# Editing a nanobody against Csm2

The target is the CRISPR system Cms protein Csm2 from Desulfobacterales, possibly a single domain of it.

Target sequence: MRVADEIKAHFDKNKNHQFGDVPASTIVKWAESCKFKERQLTPTQMRRFYDAIRGVWDDPKMKNMADGDKLEEMFLARLIFLRPAFAGAVRKNKIPPAFKEIMDQSIQKVKKKKDMYKFVKFFEAIIQYAE

Starting nanobody, numbered sequentially like the target: QVQLQESGGGLVQAGGSLRLSCTASGRTFRIRVMGWFRQAPGKDREFVAAISWRDGTPDNAGSVKGRFTISRDNAKNTVYLQMNSLKPEDTAVYYCAALYYDSEIGTLTLDYWGQGTQVTVSS

A model of the two together, with the target as the first chain:
């Protein structure tokens, strides 16, 4: 089963869950199961996306939040604004469509600080497990 | 749903200024953030600037910081992009987009875009 299908199935079964509710072991399993090849994930695109994601996580306003606090609308916007960048990268064969699908699904489940933390860790794990 | 209409594009010499406008219509009460993106020939569409609909907090891409200013007029359902100190690298089609709350699925979407307005900066 594709990792995108596993993620969808998880949230279909757990409709009230957000990304922070996913166990860390499940996050690692999903990232490892992606098995993207290094040639599929261009370094320039991965740095671009990661810098944007870390920019949200490393913001001083984020540091002052509790784990259960909802993200400000502009933080959510900065994540969602990656979706056009993912679409463009797919069109230019710089990332696989499966990577975009996984990212789009994950971003939809980020509402609170704890969700953002798990998303950052998921992104990092995907890159670390790329062959 | 909402409709977005850009205006204010054109040809300008390097160092000049332009002001873009984007007016929203339809279910505008569901808009959360308005933003500008641009796409140069042969390049990916990129984020330029955004503004929170509720509190007016702006965010600018690093490449335009200090030169471009986003603002809003909620009474007119309009956002503005003031572009100063324009460079040839700013040449692109500029698109307005809305981050919209879809109540049927309970999530934010970025599905609403204007048709784009051309900005050309000559050297």
């Amino acid at each position: 089963m594709r990792v995108a299908d596993e993620i969808k199935a998880h949230f279909d079964k757990n409709k009230n869950h957000q990304f922070g509710d996913v166990p860390a072991s499940t996050i690692v399993k999903w990232a490892e199961s992606c098995k993207f090849k290094e040639r599929q994930l261009t370094p320039t695109q991965m740095r671009r996306f990661y810098d944007a994601i870390r920019g949200v996580w490393d913001d001083p306003k984020m540091k002052n939040m509790a784990d259960g606090d909802k993200l400000e609308e502009m933080f959510l916007a900065r994540l969602i604004f990656l979706r056009p960048a993912f679409a463009g990268a797919v069109r230019k064969n710089k990332i696989p469509p499966a990577f975009k699908e996984i990212m789009d699904q994950s971003i939809q489940k980020v509402k609170k600080k704890k969700d953002m933390y798990k998303f950052v860790k998921f992104f990092e794990a995907i890159i670390q497990y790329a062959e | 749903q909402v409709q977005l209409q850009e205006s204010g594009g054109g040809l300008v010499q390097a160092g000049g200024s332009l002001r873009l406008s984007c007016t929203a219509s339809g279910r505008t009460f569901r808009i959360r953030v308005m933003g500008w993106f641009r796409q140069a020939p042969g390049k990916d569409r990129e984020f330029v600037a955004a503004i929170s609909w509720r509190d007016g907090t702006p965010d600018n891409a690093g490449s335009v910081k200090g030169r471009f200013t986003i603002s809003r007029d909620n009474a007119k359902n309009t956002v503005y992009l003031q572009m100063n100190s324009l460079k040839p690298e700013d040449t692109a089609v500029y698109y307005c987009a809305a981050l919209y709350y879809d109540s049927e699925i309970g999530t934010l979407t970025l599905d609403y875009w204007g048709q784009g307005t051309q900005v050309t900066v000559s050297s």

All structures and effects on binding described here are computed predictions, with no experimental test behind them.

## CDR3 and the target's helical face

The first trial makes two edits in the binder's CDR3, L99I and T107R. L99 rests against target A77 and I80, and T107 hydrogen-bonds to target K111. The pair is predicted to improve binding and carries into the new parent sequence. I99 adds a contact with target F81, while R107 lies against target Q108. Isoleucine's branching may suit this hydrophobic patch, though either edit could be responsible.

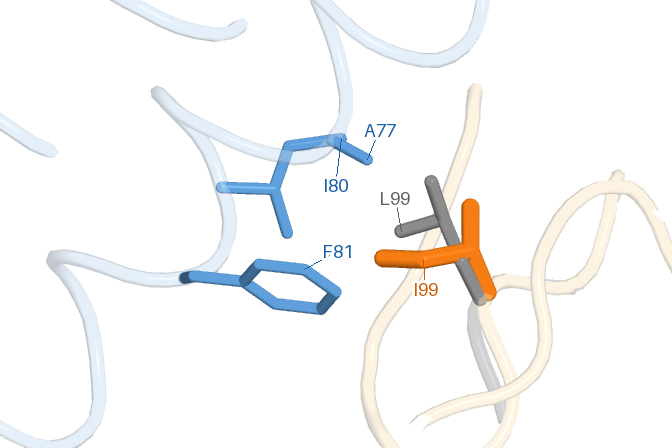
L99I beside target A77, I80 and F81, with the old side chain gray, the new one orange and target residues blue. These views use one predicted model apiece and draw its polar contacts as dashes; the text follows the consensus of the predictions, so the two can differ.

Next come R32G, A50N and L110I. R32 in CDR1 forms a salt bridge with target E73, A50 in CDR2 touches target M74 and F81, and L110 in CDR3 covers target I80, F81 and P84. By the model, this variant is far less likely to bind. It has no reliable placement, but glycine cannot keep the salt bridge, and asparagine brings a polar group to a greasy surface.

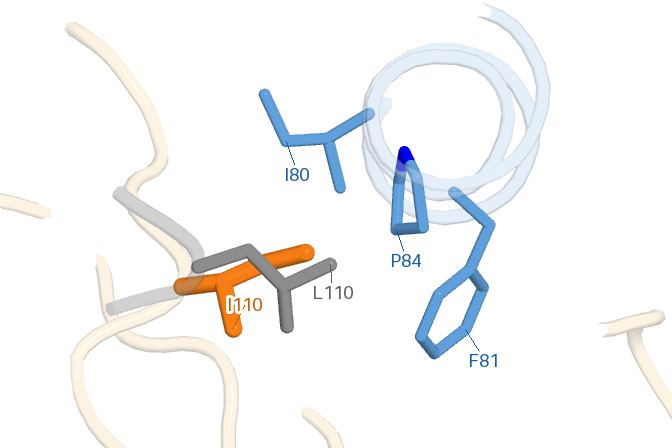
L110I with target I80, F81 and P84.

R32F, A50F and L110F put phenylalanine at the same three contact sites. Predicted binding is severely impaired, and the binder's position is again uncertain. Extra hydrophobic bulk seems a poor exchange here: a ring cannot replace arginine's charge and may not fit where alanine sat.

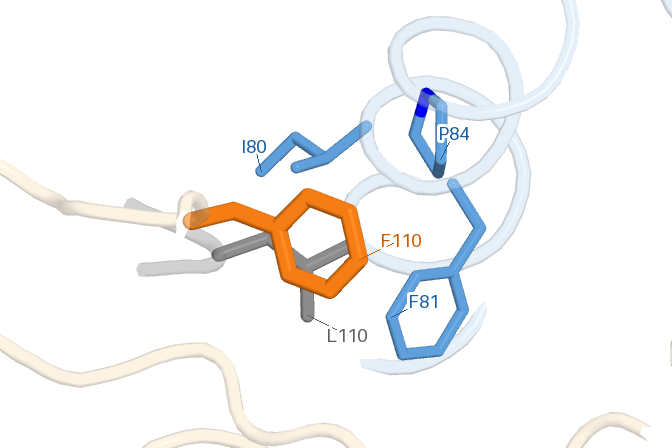
L110F with target I80, F81 and P84.

R107F and L110V change the arginine beside target Q108 and the leucine over target I80, F81 and P84. Together they are predicted to destabilize the complex greatly. F107 reaches target I80, I107, Q108 and K111, and V110 keeps leucine's partners. However, binder A50 leaves target M74 and F81, and binder D44 no longer lies against target K92. The local gain may come at the cost of seating elsewhere.

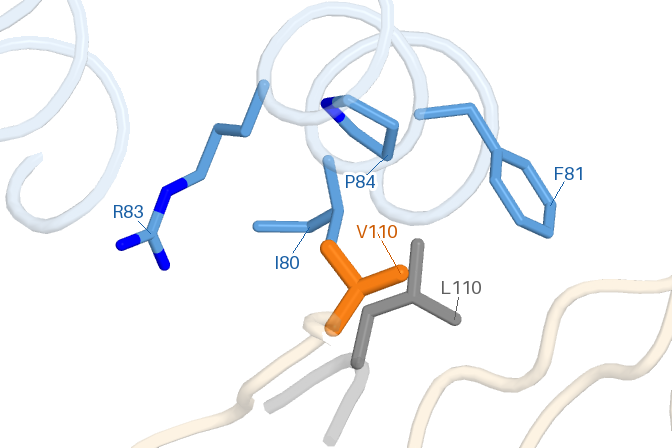
L110V near target I80, F81, R83 and P84.

The following trial combines A50P, R107K and D111S. A50 meets target M74 and F81, R107 meets target Q108, and D111 only grazes target R83. The model finds binding much less likely. P50 retains only M74, K107 hardly reaches Q108, and S111 has no lasting partner. Although binder V33 gains target F81, binder L108 and L110 both lose target I80, suggesting a loosened hydrophobic center.

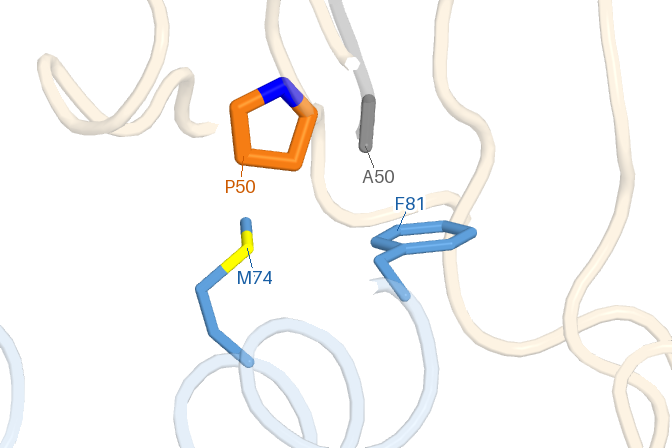
A50P beside target M74 and F81.

## CDR1, CDR2 and the surface around target E73 and M74

F29S, S52A and P58T alter residues with little direct contact. F29 has no steady partner, S52 brushes target E73 and M74, and P58 brushes M74. This set is predicted to stabilize the complex, and all three edits join the parent sequence. The new residues touch no more than the old, but binder T57 now rests on target M74 and binder D59 on target R78, while binder V33 leaves M74. CDR2 may settle differently, perhaps because it has lost a rigid proline.

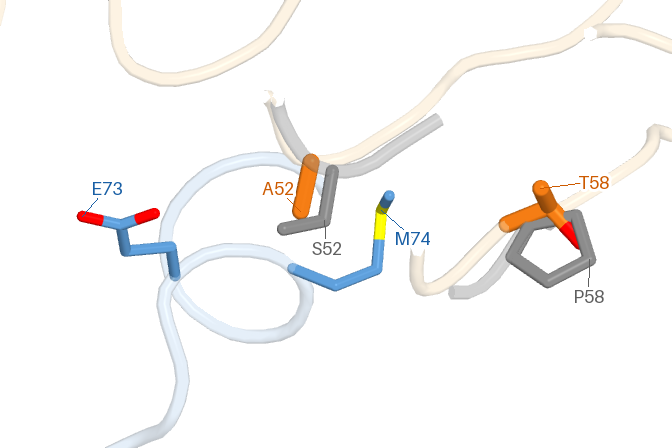
S52A and P58T near target E73 and M74.

In R30S, T57S and Y100T, only T57 starts with a steady partner, target M74. Predicted binding is essentially unchanged, so the parent sequence stays. S57 just skims M74, and S30 and T100 make no lasting contact. Threonine's methyl group appears to contribute little.

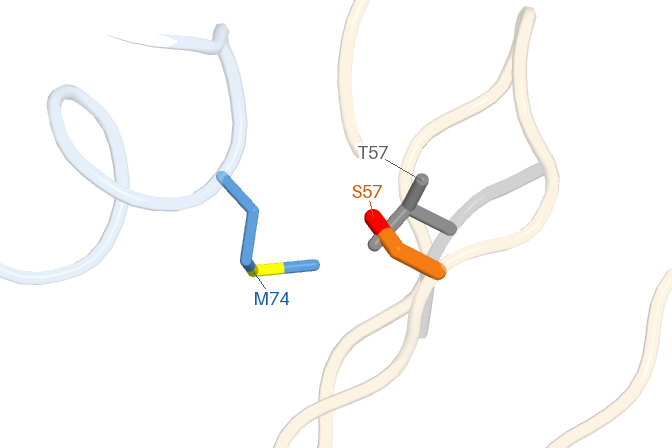
T57S beside target M74.

R32N, R54W and L108G replace both arginines that form salt bridges with target E73, along with a CDR3 leucine touching target L76 and I80. The edits are predicted to impair binding sharply. The nanobody adopts a different pose, with W54 against target A85 and neither N32 nor G108 engaged. Removing charged and hydrophobic anchors together probably leaves too little to hold the original orientation.

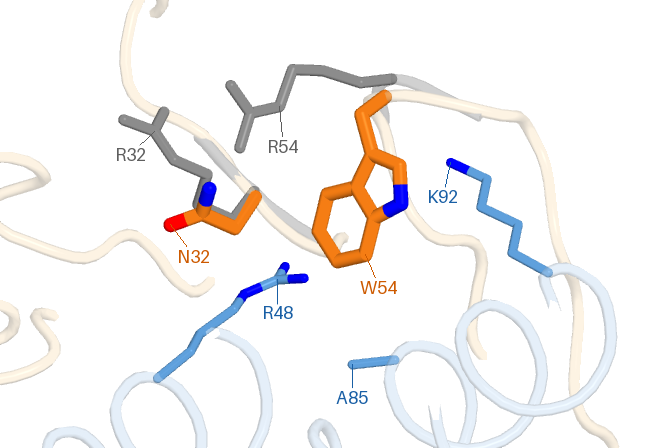
R54W and R32N with target R48, A85 and K92, the old binder laid onto the new pose.

Another trial pairs T57S, at the contact with target M74, with I105R, at a CDR3 position lacking a steady partner. The variant is about as likely to bind as the parent sequence, by the model, and is not adopted. S57 again loosens its contact, and R105 finds no partner, which may explain why the added charge brings nothing.

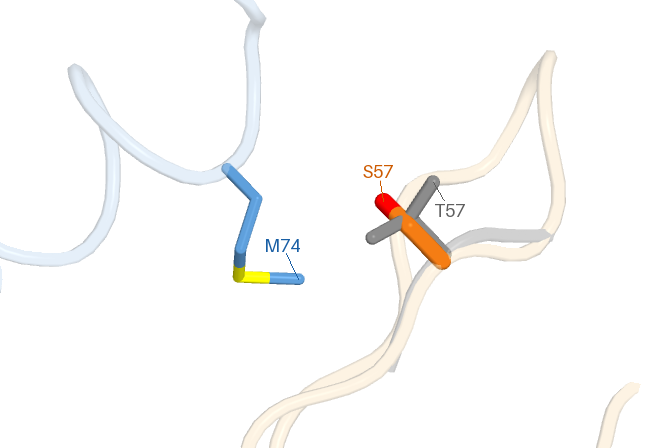
T57S next to target M74.

R32Y, T57S and I99L change the residues facing target E73, target M74 and the target's A77, I80 and F81 patch, respectively. A large loss of binding is predicted, with no dependable model of the complex. T57S was tolerated before and leucine is the starting residue at 99, so the missing positive charge at 32 is the leading suspect.

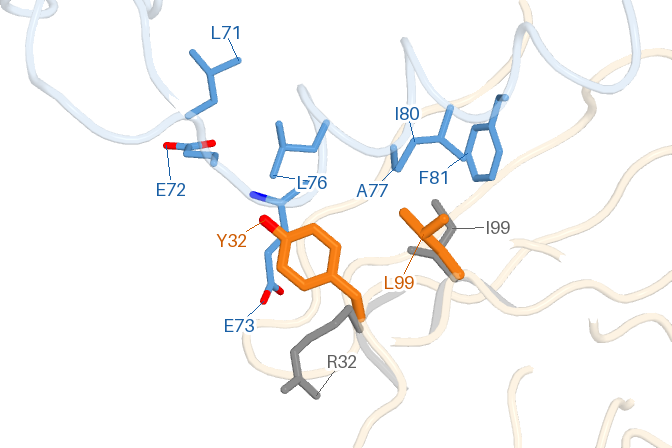
I99L and R32Y with target L71, E72, E73, L76, A77, I80 and F81, the variant laid onto the earlier design's pose.

## Charged contacts flanking the hydrophobic patch

The next edits are R54N, R107D and L110V. R54 pairs with target E73, R107 lies along target Q108 and now hydrogen-bonds to it, and L110 spans target I80, F81 and P84. The combination is predicted to destabilize the complex. N54 loses the salt bridge, D107 forms one with target K111, and V110 keeps the same neighbors. Among other shifts, the framework gains hydrogen bonds to target K92 and Q45, while binder A50 loses target F81 and binder T57 loses target M74. The new polar contacts apparently do not repay the losses.

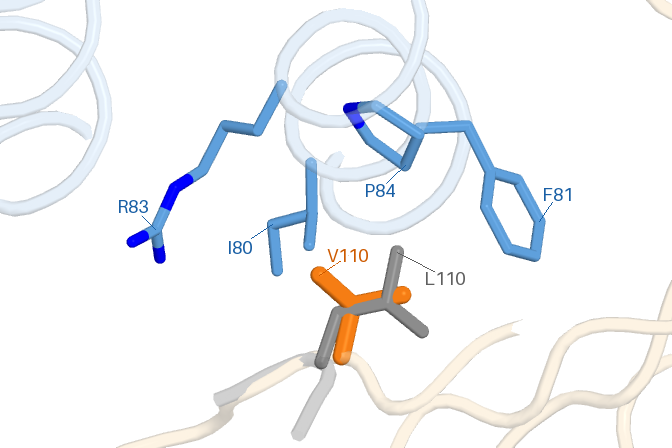
L110V among target I80, F81, R83 and P84.

R32H, R107K and L110I are milder substitutions at the E73 salt bridge, the Q108 contact and the I80, F81 and P84 patch of the target. They are predicted to impair binding heavily, leaving the binding mode unresolved. Similar residues need not be interchangeable: histidine is mostly uncharged at neutral pH, lysine has fewer hydrogen-bond donors than arginine, and isoleucine branches closer to the backbone than leucine.

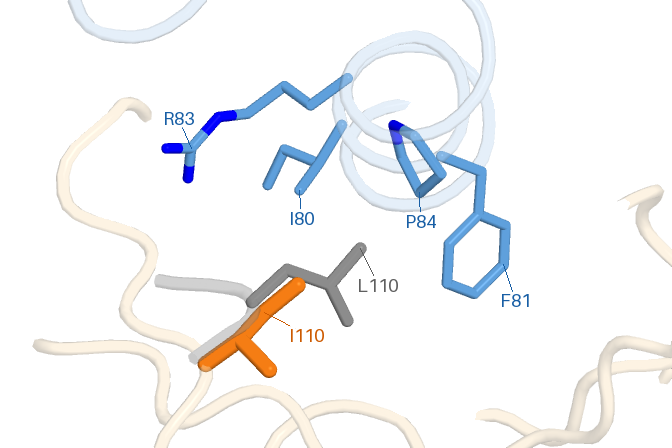
L110I with target I80, F81, R83 and P84, the variant laid onto the earlier design's pose.

With R54Y, I99F and L108S, the trial changes an arginine paired with target E73, the isoleucine on target A77, I80 and F81, and the leucine on target L76 and I80. Binding becomes far less likely in the model, which cannot place the variant reliably. Lost charge, crowding at 99 and a small polar residue at 108 could each contribute.

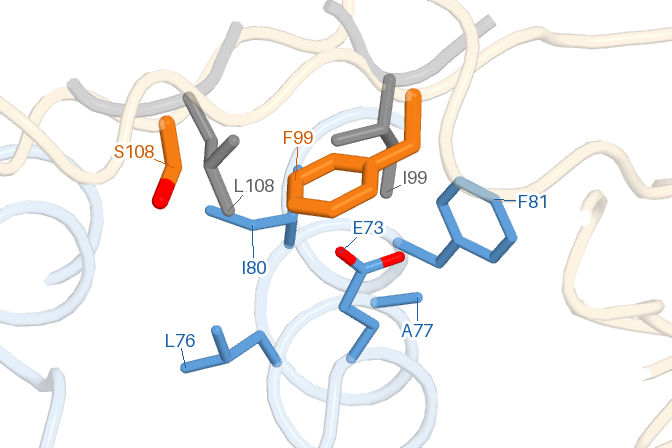
I99F and L108S near target E73, L76, A77, I80 and F81.

I51L, A52P and D59G all lie in CDR2. I51 grazes target M74 and A52 grazes target E73 and M74, whereas D59 touches M74 and forms a salt bridge with target R78. The modeled complex is strongly destabilized. L51 and P52 stay marginal, G59 gives up R78 and only brushes M74, and binder T57 slips off M74. The lost salt bridge is a plausible cause, though proline and glycine may also reshape the loop.

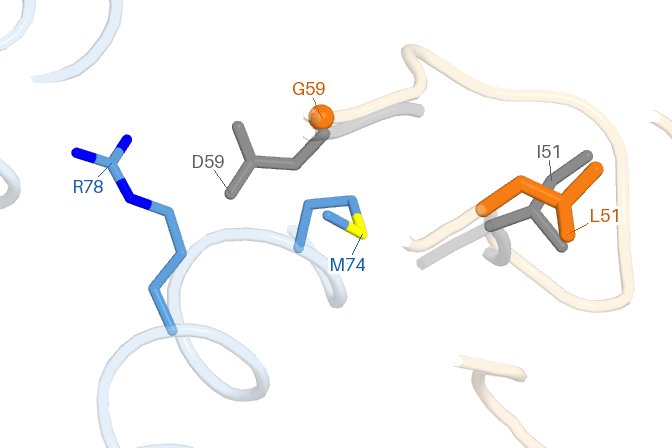
D59G and I51L beside target M74 and R78.

## Side chains around target L76, I80 and F81

W53L and Y100T replace aromatic residues without steady target contacts, and L108M replaces the leucine on target L76 and I80. By the model, this variant is more likely to bind, and it becomes the parent sequence. M108 keeps both partners and also reaches target E73. Binder V33 gains target F81, and the backbone of binder G106 hydrogen-bonds to target K111. Methionine's flexible chain may follow this surface well, but L53 and T100, still unengaged, could help indirectly.

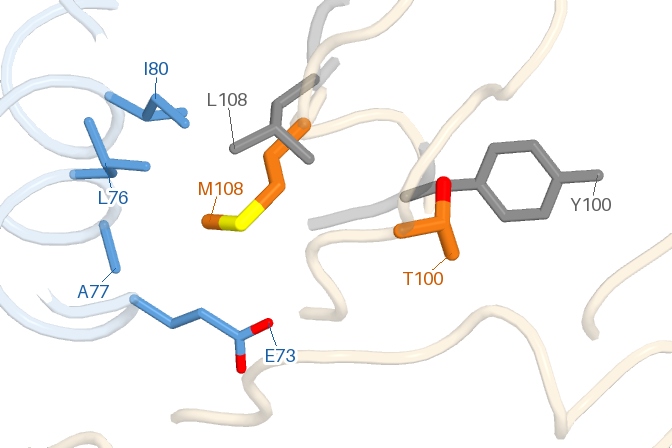
L108M and Y100T with target E73, L76, A77 and I80.

T58Y, I99H and G106D follow. T58 skims target M74, I99 sits on target A77, I80 and F81, and G106 makes the backbone bond to target K111. The prediction is for greatly impaired binding, without a trustworthy pose. A polar ring at 99 probably suits the hydrophobic patch poorly, and aspartate may restrict a backbone shape that glycine allows.

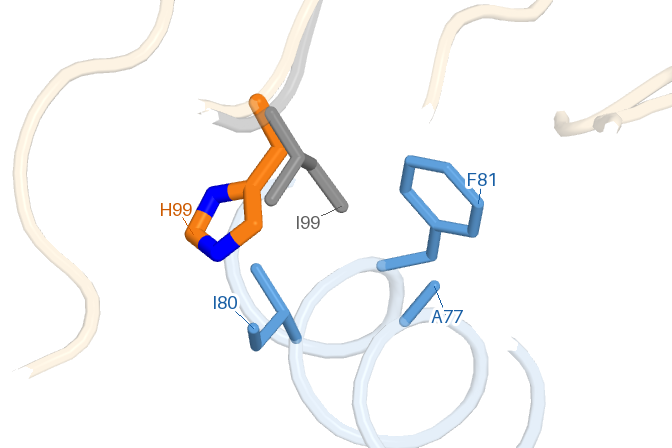
I99H with target A77, I80 and F81, the variant laid onto the earlier design's pose.

A50Y and I99L edit two neighbors of target F81, with A50 also touching target M74 and I99 touching target A77 and I80. This pair is predicted to destabilize the complex severely, and no convincing arrangement emerges. Since the starting design accommodates L99, tyrosine's bulk at 50 is the likelier problem.

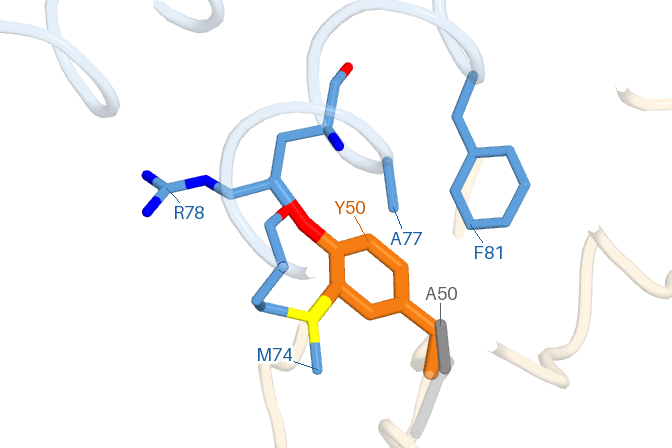
A50Y among target M74, A77, R78 and F81.

T57S, I105R and M108L change the threonine on target M74, the unpartnered isoleucine, and the methionine on target E73, L76 and I80. Predicted binding holds about level, and the parent sequence is retained. S57 hardly meets M74, R105 stays free, and L108 touches E73 and L76 but not I80. Leucine thus seems adequate, which cautions against crediting methionine alone for the earlier gain.

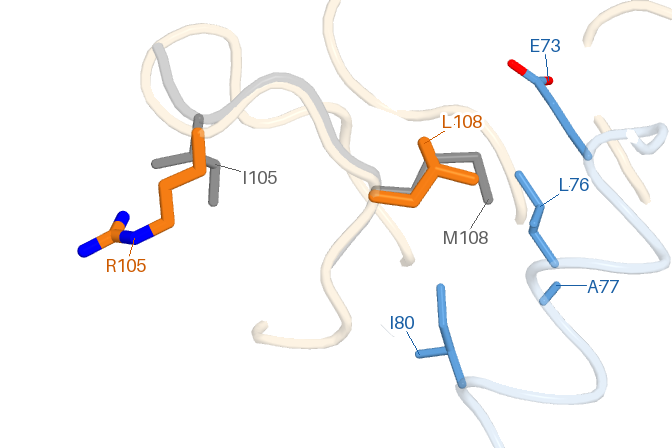
M108L and I105R with target E73, L76, A77 and I80.

## What Csm2 asks of a binder

The best design carries F29S, S52A, W53L, P58T, L99I, Y100T, T107R and L108M. It has a confidently modeled interface and is predicted to be far more likely to bind than the starting nanobody.

Final sequence: QVQLQESGGGLVQAGGSLRLSCTASGRTSRIRVMGWFRQAPGKDREFVAAIALRDGTTDNAGSVKGRFTISRDNAKNTVYLQMNSLKPEDTAVYYCAAITYDSEIGRMTLDYWGQGTQVTVSS

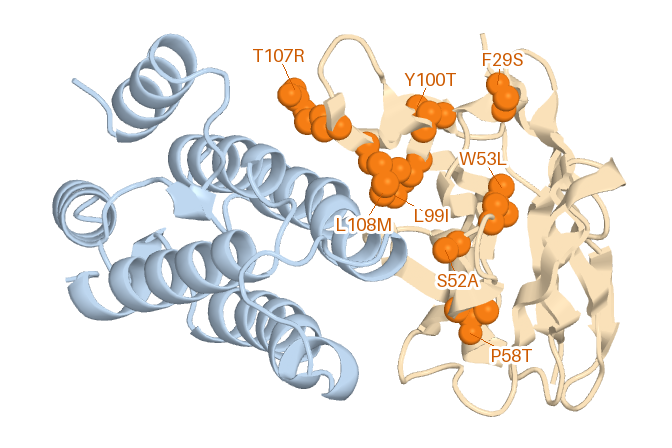
The final complex, with the target pale blue, the binder pale orange and side chains that differ from the start as orange spheres.

The predictions favor close hydrophobic cover of the target's helical face at M74, L76, A77, I80, F81 and P84. On the binder, that means a small alanine at 50, isoleucine at 99, methionine or leucine at 108, and leucine at 110. Binder V33 and framework residues F37, F47 and W113 complete the cover, though no trial edits them.

Around this center, the models favor complementary polar groups: binder R32 and R54 for target E73, binder D59 for target R78, and binder R107 for target Q108. Binder D44 also pairs with target K92, and the backbone of binder G106 with target K111. Binder D55 lies near the like-charged target E72, a possible repulsion that remains unexplored.

Because edits come in groups, the role of each is inferred. Binder positions 30, 57, 100 and 105 appear tolerant. The predictions argue against giving up the salt bridges to target E73 and R78, enlarging binder 50, placing rings at 99, shrinking 108 to glycine or serine, or replacing the leucine at 110.